Client: Which surface does my 63-residue minibinder cover on NADH-cytochrome b5 reductase 1?

The target is: MMTATYEKGNISRHVATLNPGDSIRVKGPKGNFLYAPNIVGHLSMIAGGTGIAPMIQVIRAALKNPFDRTTITLIYANVNNEDILLKQDLEELADVHEKRFKIFYVLNNPPPGWKGGVGFVTKDHIKEHFPNPATSDSKLLICGPPPMVAAMKKNLEDLTFPVPNTISKLHDKVFVF

The starting binder is: QEIEITLEELLKLFDRFEVELIQDYDEDSGKFKYYVILMNGKQVYIFQVTKSEMSEVIKKLSQ

Co-folded model of the target and the binder:
């Protein structure tokens, strides 16, 4: 494994055995979700940390098309408020597309006066914000750290939602990136 | 071995490599560190980025 640095906007990097469970592939020959306009009536999304990357790609693709009627709800989980990547961009999209895109943030360590979710994404959060893909014209997309993905799979089983396959396919009701 | 590039140069490489975006908890600082990994089968390049730079990477990838 070769190491590169990047400084000034270029950033130095140690040779790392990075925790394999913390990586999220956003571009490559596998794992791409192929979005098409009106693919479903509703897209439900659970993102953690850098797992927002494939989500915002899909969100922008859906929202930029005025003939696309797909609606989207995002649950975005992070530890601290300052860890929320693209918060301003996401909120601008939700403001501009208020009938099509909604966001619910979940933080382990929320600031005072926080109105979003606290702790981890729970079964109650999923039930409150998402339709069940088994009984609706909807899909659920999941991308985040492997411990979060594992916890979401358990939540889906408990809620009798469809459980994702080991390798997600485009037509699956639940797709894990 | 260390290779120094700008953020702009890093973003130009995304067309030639598979990209992985990593959030890794650093126990010493008590904060997340962010990494961009470029892979093309045999080569792996790992760039540590700031949170702000990670946001810019994700924005660029979403265009």
């Amino acid at each position: 494994m070769m190491t590169a640095t990047y400084e000034k906007g270029n950033i130095s990097r140690h040779v790392a055995t990075l925790n394999p469970g913390d990586s999220i592939r956003v571009k490559g020959p596998k794992g791409n979700f192929l979005y098409a306009p009106n693919i479903v009536g509703h897209l439900s999304m659970i993102a953690g940390g850098t797992g927002i990357a494939p989500m915002i790609q899909v969100i922008r693709a859906a929202l930029k098309n005025p003939f696309d009627r797909t609606t989207i709800t995002l649950i975005y989980a992070n530890v601290n408020n300052e860890d929320i990547l693209l918060k301003q961009d996401l909120e601008e999209l939700a403001d501009v597309h208020e009938k099509r895109f909604k966001i619910f943030y979940v933080l382990n360590n929320p600031p005072p006066g926080w109105k979003g979710g606290v702790g981890f994404v729970t079964k109650d959060h999923i039930k409150e914000h998402f339709p069940n893909p088994a009984t609706s014209d909807s899909k659920l997309l999941i991308c985040g750290p492997p411990p979060m993905v594992a916890a979401m799979k358990k939540n889906l089983e408990d809620l009798t939602f469809p459980v994702p396959n080991t390798i997600s396919k485009l037509h699956d009701k639940v797709f894990v990136f | 071995q260390e290779i120094e590039i700008t953020l702009e140069e890093l973003l130009k490489l995304f067309d030639r490599f598979e990209v992985e975006l990593i959030q890794d908890y650093d126990e010493d600082s008590g904060k997340f560190k962010y990494y961009v990994i470029l892979m093309n089968g045999k080569q792996v390049y790992i760039f540590q980025v700031t949170k702000s730079e990670m946001s810019e990477v994700i924005k660029k990838l979403s265009q």

Consultant: It pairs with the target's strand at Ile24 to Lys27, while its second helix lies across Thr50, Ala53, Leu85 and Leu86. All structures and outcomes here are predictions, with no measurements behind them.

Client: In the first round, do tyrosine 45 to phenylalanine and lysine 59 to arginine give the target a stronger partner?

Consultant: Yes, a stronger predicted partner. In strand 4, Phe45 grazes target Thr5, where tyrosine had no steady contact. In helix 2, Arg59 keeps lysine's salt bridge to target Asp89 but stops packing against Leu86. Binder Phe14 and Asp15 lose their bonds to target Lys27, so the contacts leave the gain unexplained. Both edits carry forward.

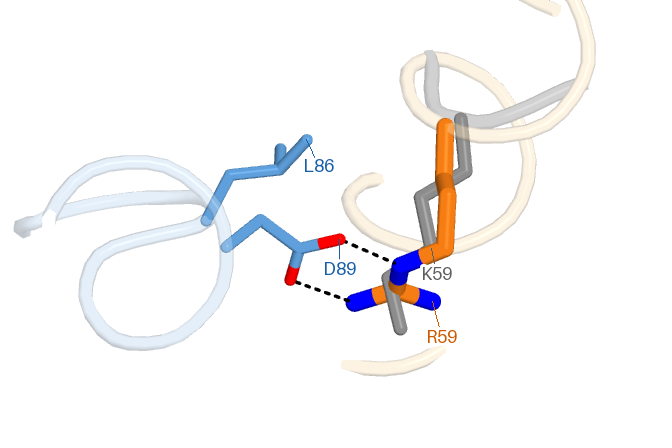
Lysine 59 to arginine near target Leu86 and Asp89, with the old side chain gray, the new orange and target residues blue. Each close-up shows one of several predicted models, with close polar atoms joined by dashes; the text follows the consensus of the predictions, so the two can differ.

Client: How does binding compare after glutamate 20 to tyrosine, isoleucine 22 to aspartate and tyrosine 25 to phenylalanine, all in strand 2?

Consultant: It is modelled as tighter than in the best design so far. Tyr20 still lies against target Ser23, Ile24 and Arg25, without glutamate's hydrogen bond and salt bridge; its broad ring may suit that strand. Binder Asp22 loses isoleucine's packing on target Leu18 and Ser23, and position 25 stays clear. Binder Gln23 gains a hydrogen bond to target Thr50's backbone. All three edits carry forward, sharing the credit.

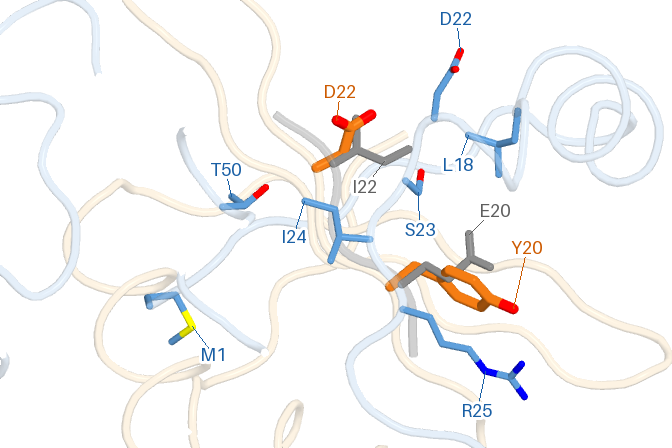
Glutamate 20 to tyrosine and isoleucine 22 to aspartate, with target Leu18, Ser23, Ile24, Arg25 and Thr50.

Client: Should I worry about glutamine 1 to glutamate with lysine 42 to aspartate?

Consultant: No, they seem to leave predicted binding alone. Strand 1 loses Gln1's backbone hydrogen bond to target Tyr6, apparently a dispensable one. Loop position 42 has no steady contact with either charge. Neither edit is kept.

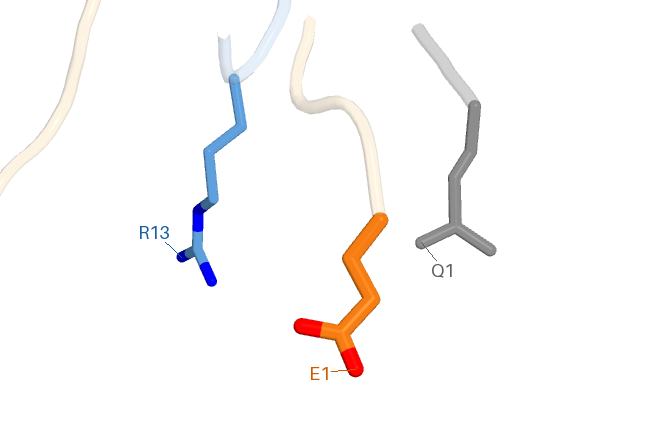
Glutamine 1 to glutamate near target Arg13, with the old binder laid onto the new pose.

Client: Does glutamate 2 to histidine, with lysine 42 to aspartate, strengthen the binder's hold?

Consultant: No, computed binding stays roughly where it was. His2 brushes target Glu7, where glutamate had no steady contact, and Asp42 remains off the interface. Neither is kept.

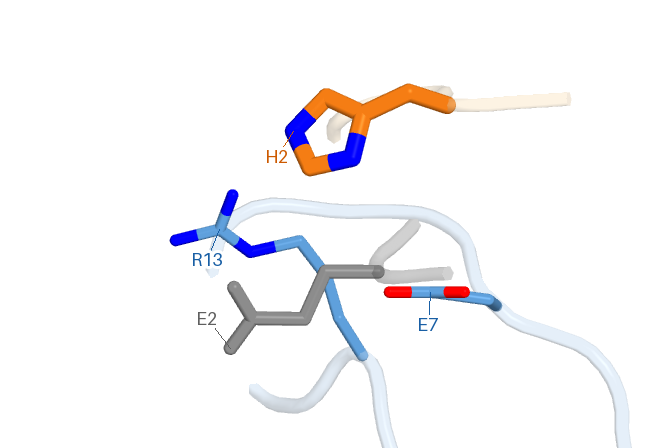
Glutamate 2 to histidine near target Glu7 and Arg13, with the old binder laid onto the new pose.

Client: How would you classify the effect of tyrosine 34 to phenylalanine, methionine 39 to valine and glutamate 56 to arginine?

Consultant: Predicted binding is greatly decreased. In strand 3, Phe34 rests on target Leu85 as tyrosine did. Positions 39 and 56, in strand 3 and helix 2, have no steady contact before or after. Binder Phe14 loses target Lys27, and binder Ile46 loses target Leu18. The binder's own fold may be disturbed, but no single edit can be blamed.

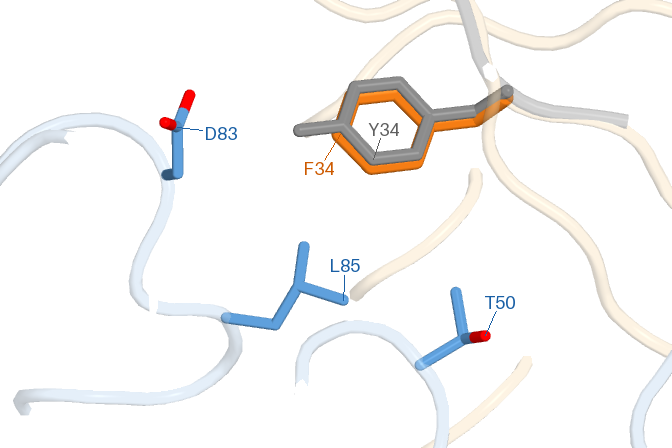
Tyrosine 34 to phenylalanine, with target Thr50, Asp83 and Leu85.

Client: Are leucine 21 to tyrosine, phenylalanine 45 to tryptophan and isoleucine 46 to asparagine an improvement?

Consultant: No, a predicted regression. Leu21, in strand 2, pairs with target Ile24's backbone and packs against Val26 and Thr50. Tyr21 pairs with Val26 instead and reaches Ala53; the binder shifts, and its Val19 loses a backbone bond to Val26. Trp45 adds target Ala4 to its Tyr6 contact, while polar Asn46 only skims target Leu18, where isoleucine packed. Extra bulk may upset the strand pairing, though the edits aren't separated.

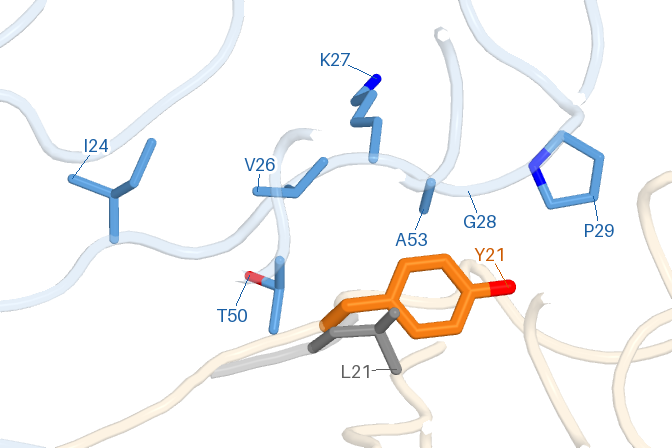
Leucine 21 to tyrosine, with target Ile24, Val26, Thr50 and Ala53.

Client: Do lysine 42 to aspartate, serine 52 to asparagine and serine 55 to asparagine make a stronger partner?

Consultant: No, an equivalent one in the predictions. In helix 2, Asn55 packs against target Leu86 and hydrogen-bonds to its backbone, where serine only grazed. However, binder Met54 loses target Thr50, perhaps offsetting that. Positions 42 and 52 stay clear, and nothing is kept.

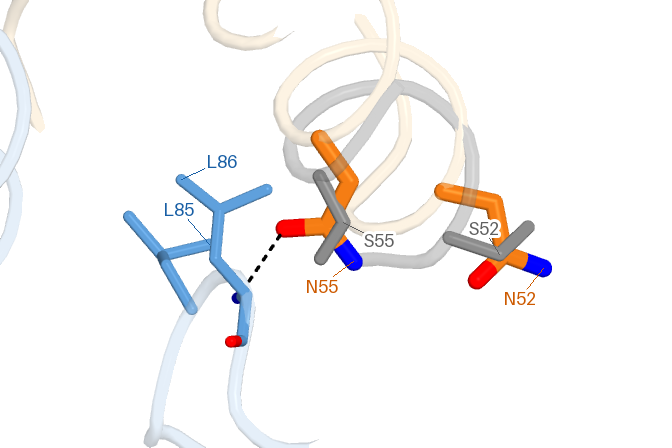
Serine 52 to asparagine and serine 55 to asparagine, with target Leu85 and Leu86.

Client: Describe binding with glutamate 2 to lysine and leucine 10 to glutamate.

Consultant: It is expected to be weaker than in the best design so far. Lys2 just reaches target Thr5, position 10 has no steady contact either way, and the binder shifts. Replacing a hydrophobic residue in helix 1 with a charge might unsettle the fold, but that is inference.

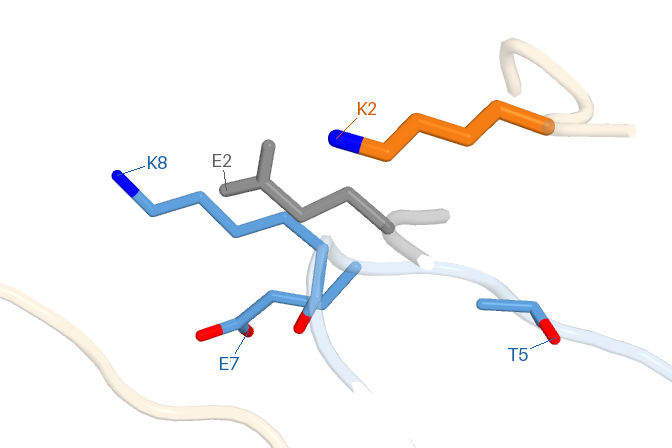
Glutamate 2 to lysine near target Thr5, Glu7 and Lys8, with the old binder laid onto the new pose.

Client: Is there cause for concern in glutamine 1 to alanine, isoleucine 3 to phenylalanine and valine 49 to methionine?

Consultant: No, modelled binding is about the same. Positions 1 and 3 let go of target Tyr6, and Phe3 instead packs against target Arg13 and pairs with its backbone. In strand 4, Met49 reaches target Ile11, which valine didn't. This edge seems to accept alternative arrangements. None is kept.

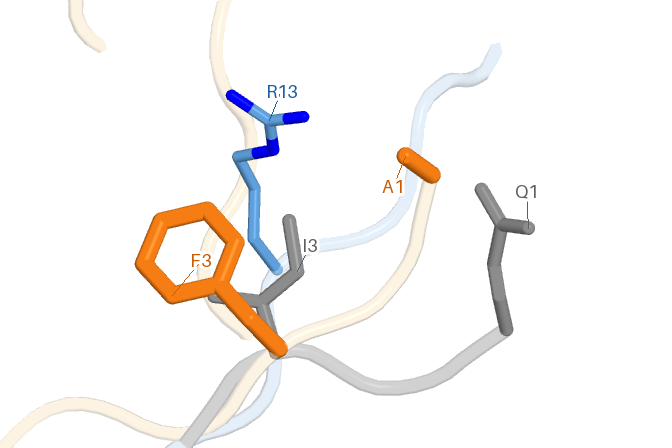
Isoleucine 3 to phenylalanine and glutamine 1 to alanine near target Arg13, with the old binder laid onto the new pose.

Client: Do isoleucine 5 to leucine and serine 62 to alanine strengthen the hold?

Consultant: No, predicted binding stays about level. Leu5, in strand 1, picks up a faint touch on target Met2. At the end of helix 2, Ala62 still sits against target Ile56 and Gln57, losing serine's hydrogen bond to Arg60 at little apparent cost. Neither is kept.

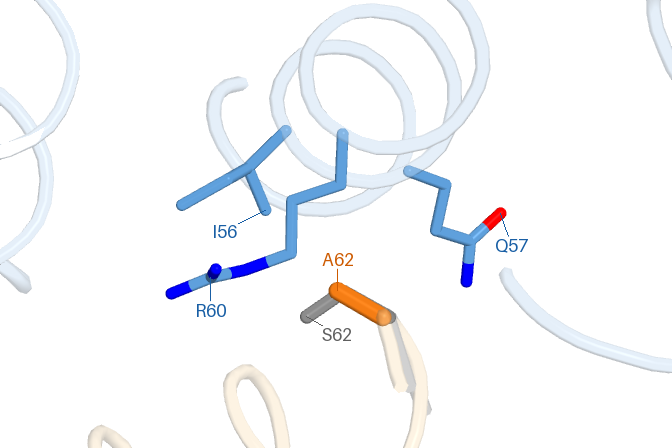
Serine 62 to alanine, with target Ile56, Gln57 and Arg60.

Client: Classify the effect of lysine 51 to valine, serine 55 to methionine and isoleucine 58 to phenylalanine, all in helix 2.

Consultant: Computed binding is sharply decreased, and the binder can't be placed reliably. In the best design so far, Lys51 hydrogen-bonds to target Glu82's backbone and lies along Asp83 and Leu85, Ser55 skims Leu85 and Leu86, and Ile58 nestles against Ala53 and Leu86. Valine removes a positive charge beside acidic residues, while the larger side chains may crowd the helix. Any could contribute.

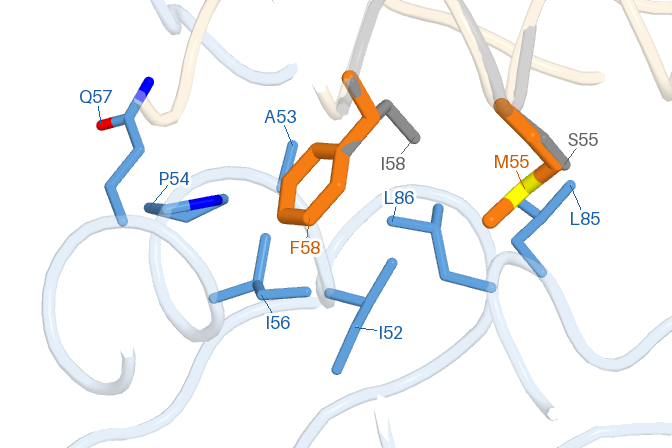
Isoleucine 58 to phenylalanine and serine 55 to methionine, laid onto the earlier pose, with target Ala53, Leu85 and Leu86.

Client: Is glutamate 2 to histidine with glutamine 23 to asparagine an improvement?

Consultant: No, the prediction is a step backward. His2 brushes target Thr3 to Thr5. In strand 2, the shorter Asn23 still meets target Thr50 but loses glutamine's hydrogen bond to its backbone and the packing against Gly49. Since His2 was tolerated earlier, the lost reach at 23 is the likelier cause.

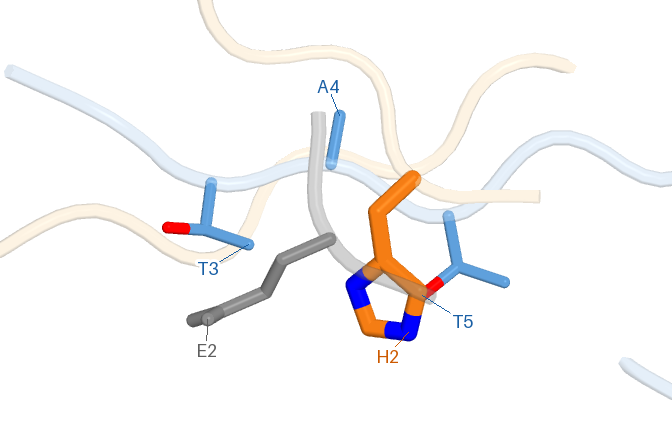
Glutamate 2 to histidine, with target Thr3, Ala4 and Thr5.

Client: Do phenylalanine 17 to tyrosine, phenylalanine 45 to tyrosine and serine 62 to alanine give a stronger partner?

Consultant: No, a comparable one by prediction. Loop position 17 stays off the target, either ring at 45 packs against target Tyr6, and Ala62 again drops the bond to target Arg60. Position 45 seems indifferent to the hydroxyl here. Nothing carries forward.

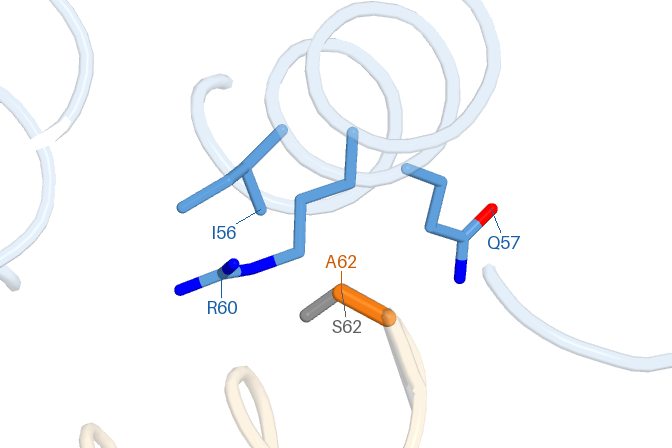
Serine 62 to alanine beside target Ile56, Gln57 and Arg60.

Client: How does the binder fare with threonine 6 to valine and isoleucine 46 to leucine?

Consultant: It is predicted to bind much as the best design so far does. Val6, in a loop, newly grazes target Met1 and Met2. Leu46 exchanges isoleucine's packing on target Leu18 for a light touch on His14, suggesting that packing isn't essential. Neither is kept.

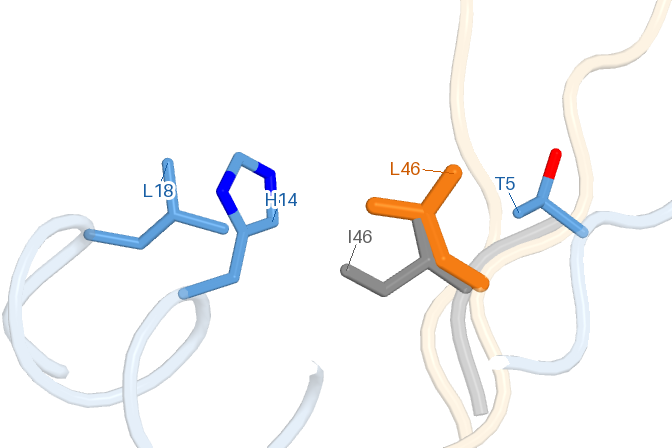
Isoleucine 46 to leucine, with target Thr5, His14 and Leu18.

Client: Should isoleucine 5 to valine and isoleucine 46 to arginine worry me?

Consultant: No, expected binding is largely unaffected. Val5 skims target Asn10 and Ile11, and Arg46 only brushes target Arg13 and Leu18. The binder shifts and its Val44 takes up packing on Leu18, perhaps compensating. Neither edit is kept.

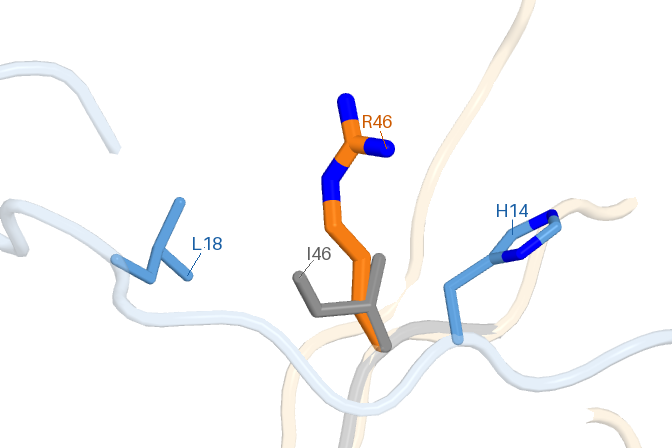
Isoleucine 46 to arginine near target His14 and Leu18, with the old binder laid onto the new pose.

Client: Do glutamine 1 to leucine and isoleucine 58 to tyrosine strengthen the hold?

Consultant: No, predicted binding gets far weaker, with no dependable placement of the binder. Earlier replacements of Gln1 were tolerated, whereas both variants with a ring at 58 fare badly. The space by target Ala53 and Leu86 probably fits isoleucine but not an aromatic.

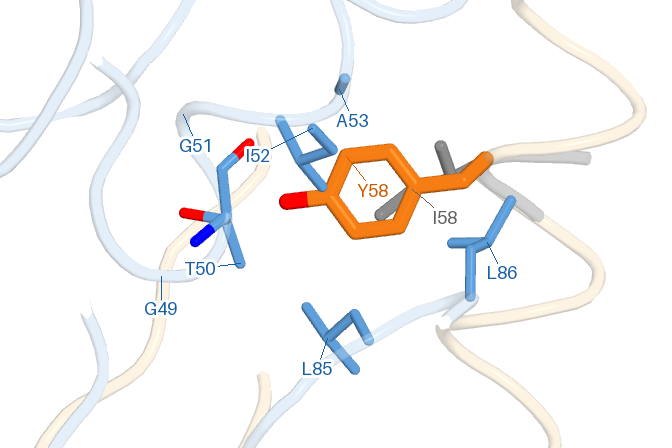
Isoleucine 58 to tyrosine, laid onto the earlier pose, with target Thr50, Ala53, Leu85 and Leu86.

Client: Which design is best overall?

Consultant: The one from round two, with Tyr20, Asp22, Phe25, Phe45 and Arg59. It is predicted to bind far better than the start, with a confidently modelled interface.

Its sequence is: QEIEITLEELLKLFDRFEVYLDQDFDEDSGKFKYYVILMNGKQVFIFQVTKSEMSEVIRKLSQ

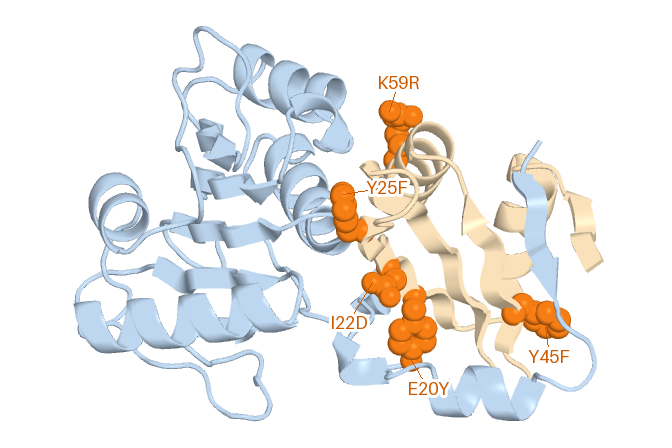
The final complex, with the target pale blue, the binder pale orange and side chains that differ from the start as orange spheres.

Client: What does this target want from a binder?

Consultant: The predictions favor Val19 and Leu21 pairing with the target's strand at Ile24 to Lys27, with Tyr20 alongside and Gln23 long enough to reach target Thr50's backbone. They favor hydrophobic Phe32, Tyr34, Met54 and Ile58 across the target's Val79, Leu85, Thr50, Ala53 and Leu86, flanked by positive Lys51 and Arg59 near its Glu82 and Asp89. Binder positions 1, 42 and 62 look forgiving. Above all, avoid aromatics at 58. Be wary too of bulk at 21, a shorter side chain at 23, and edits that might disturb the binder's fold, remembering that each warning comes from combined edits.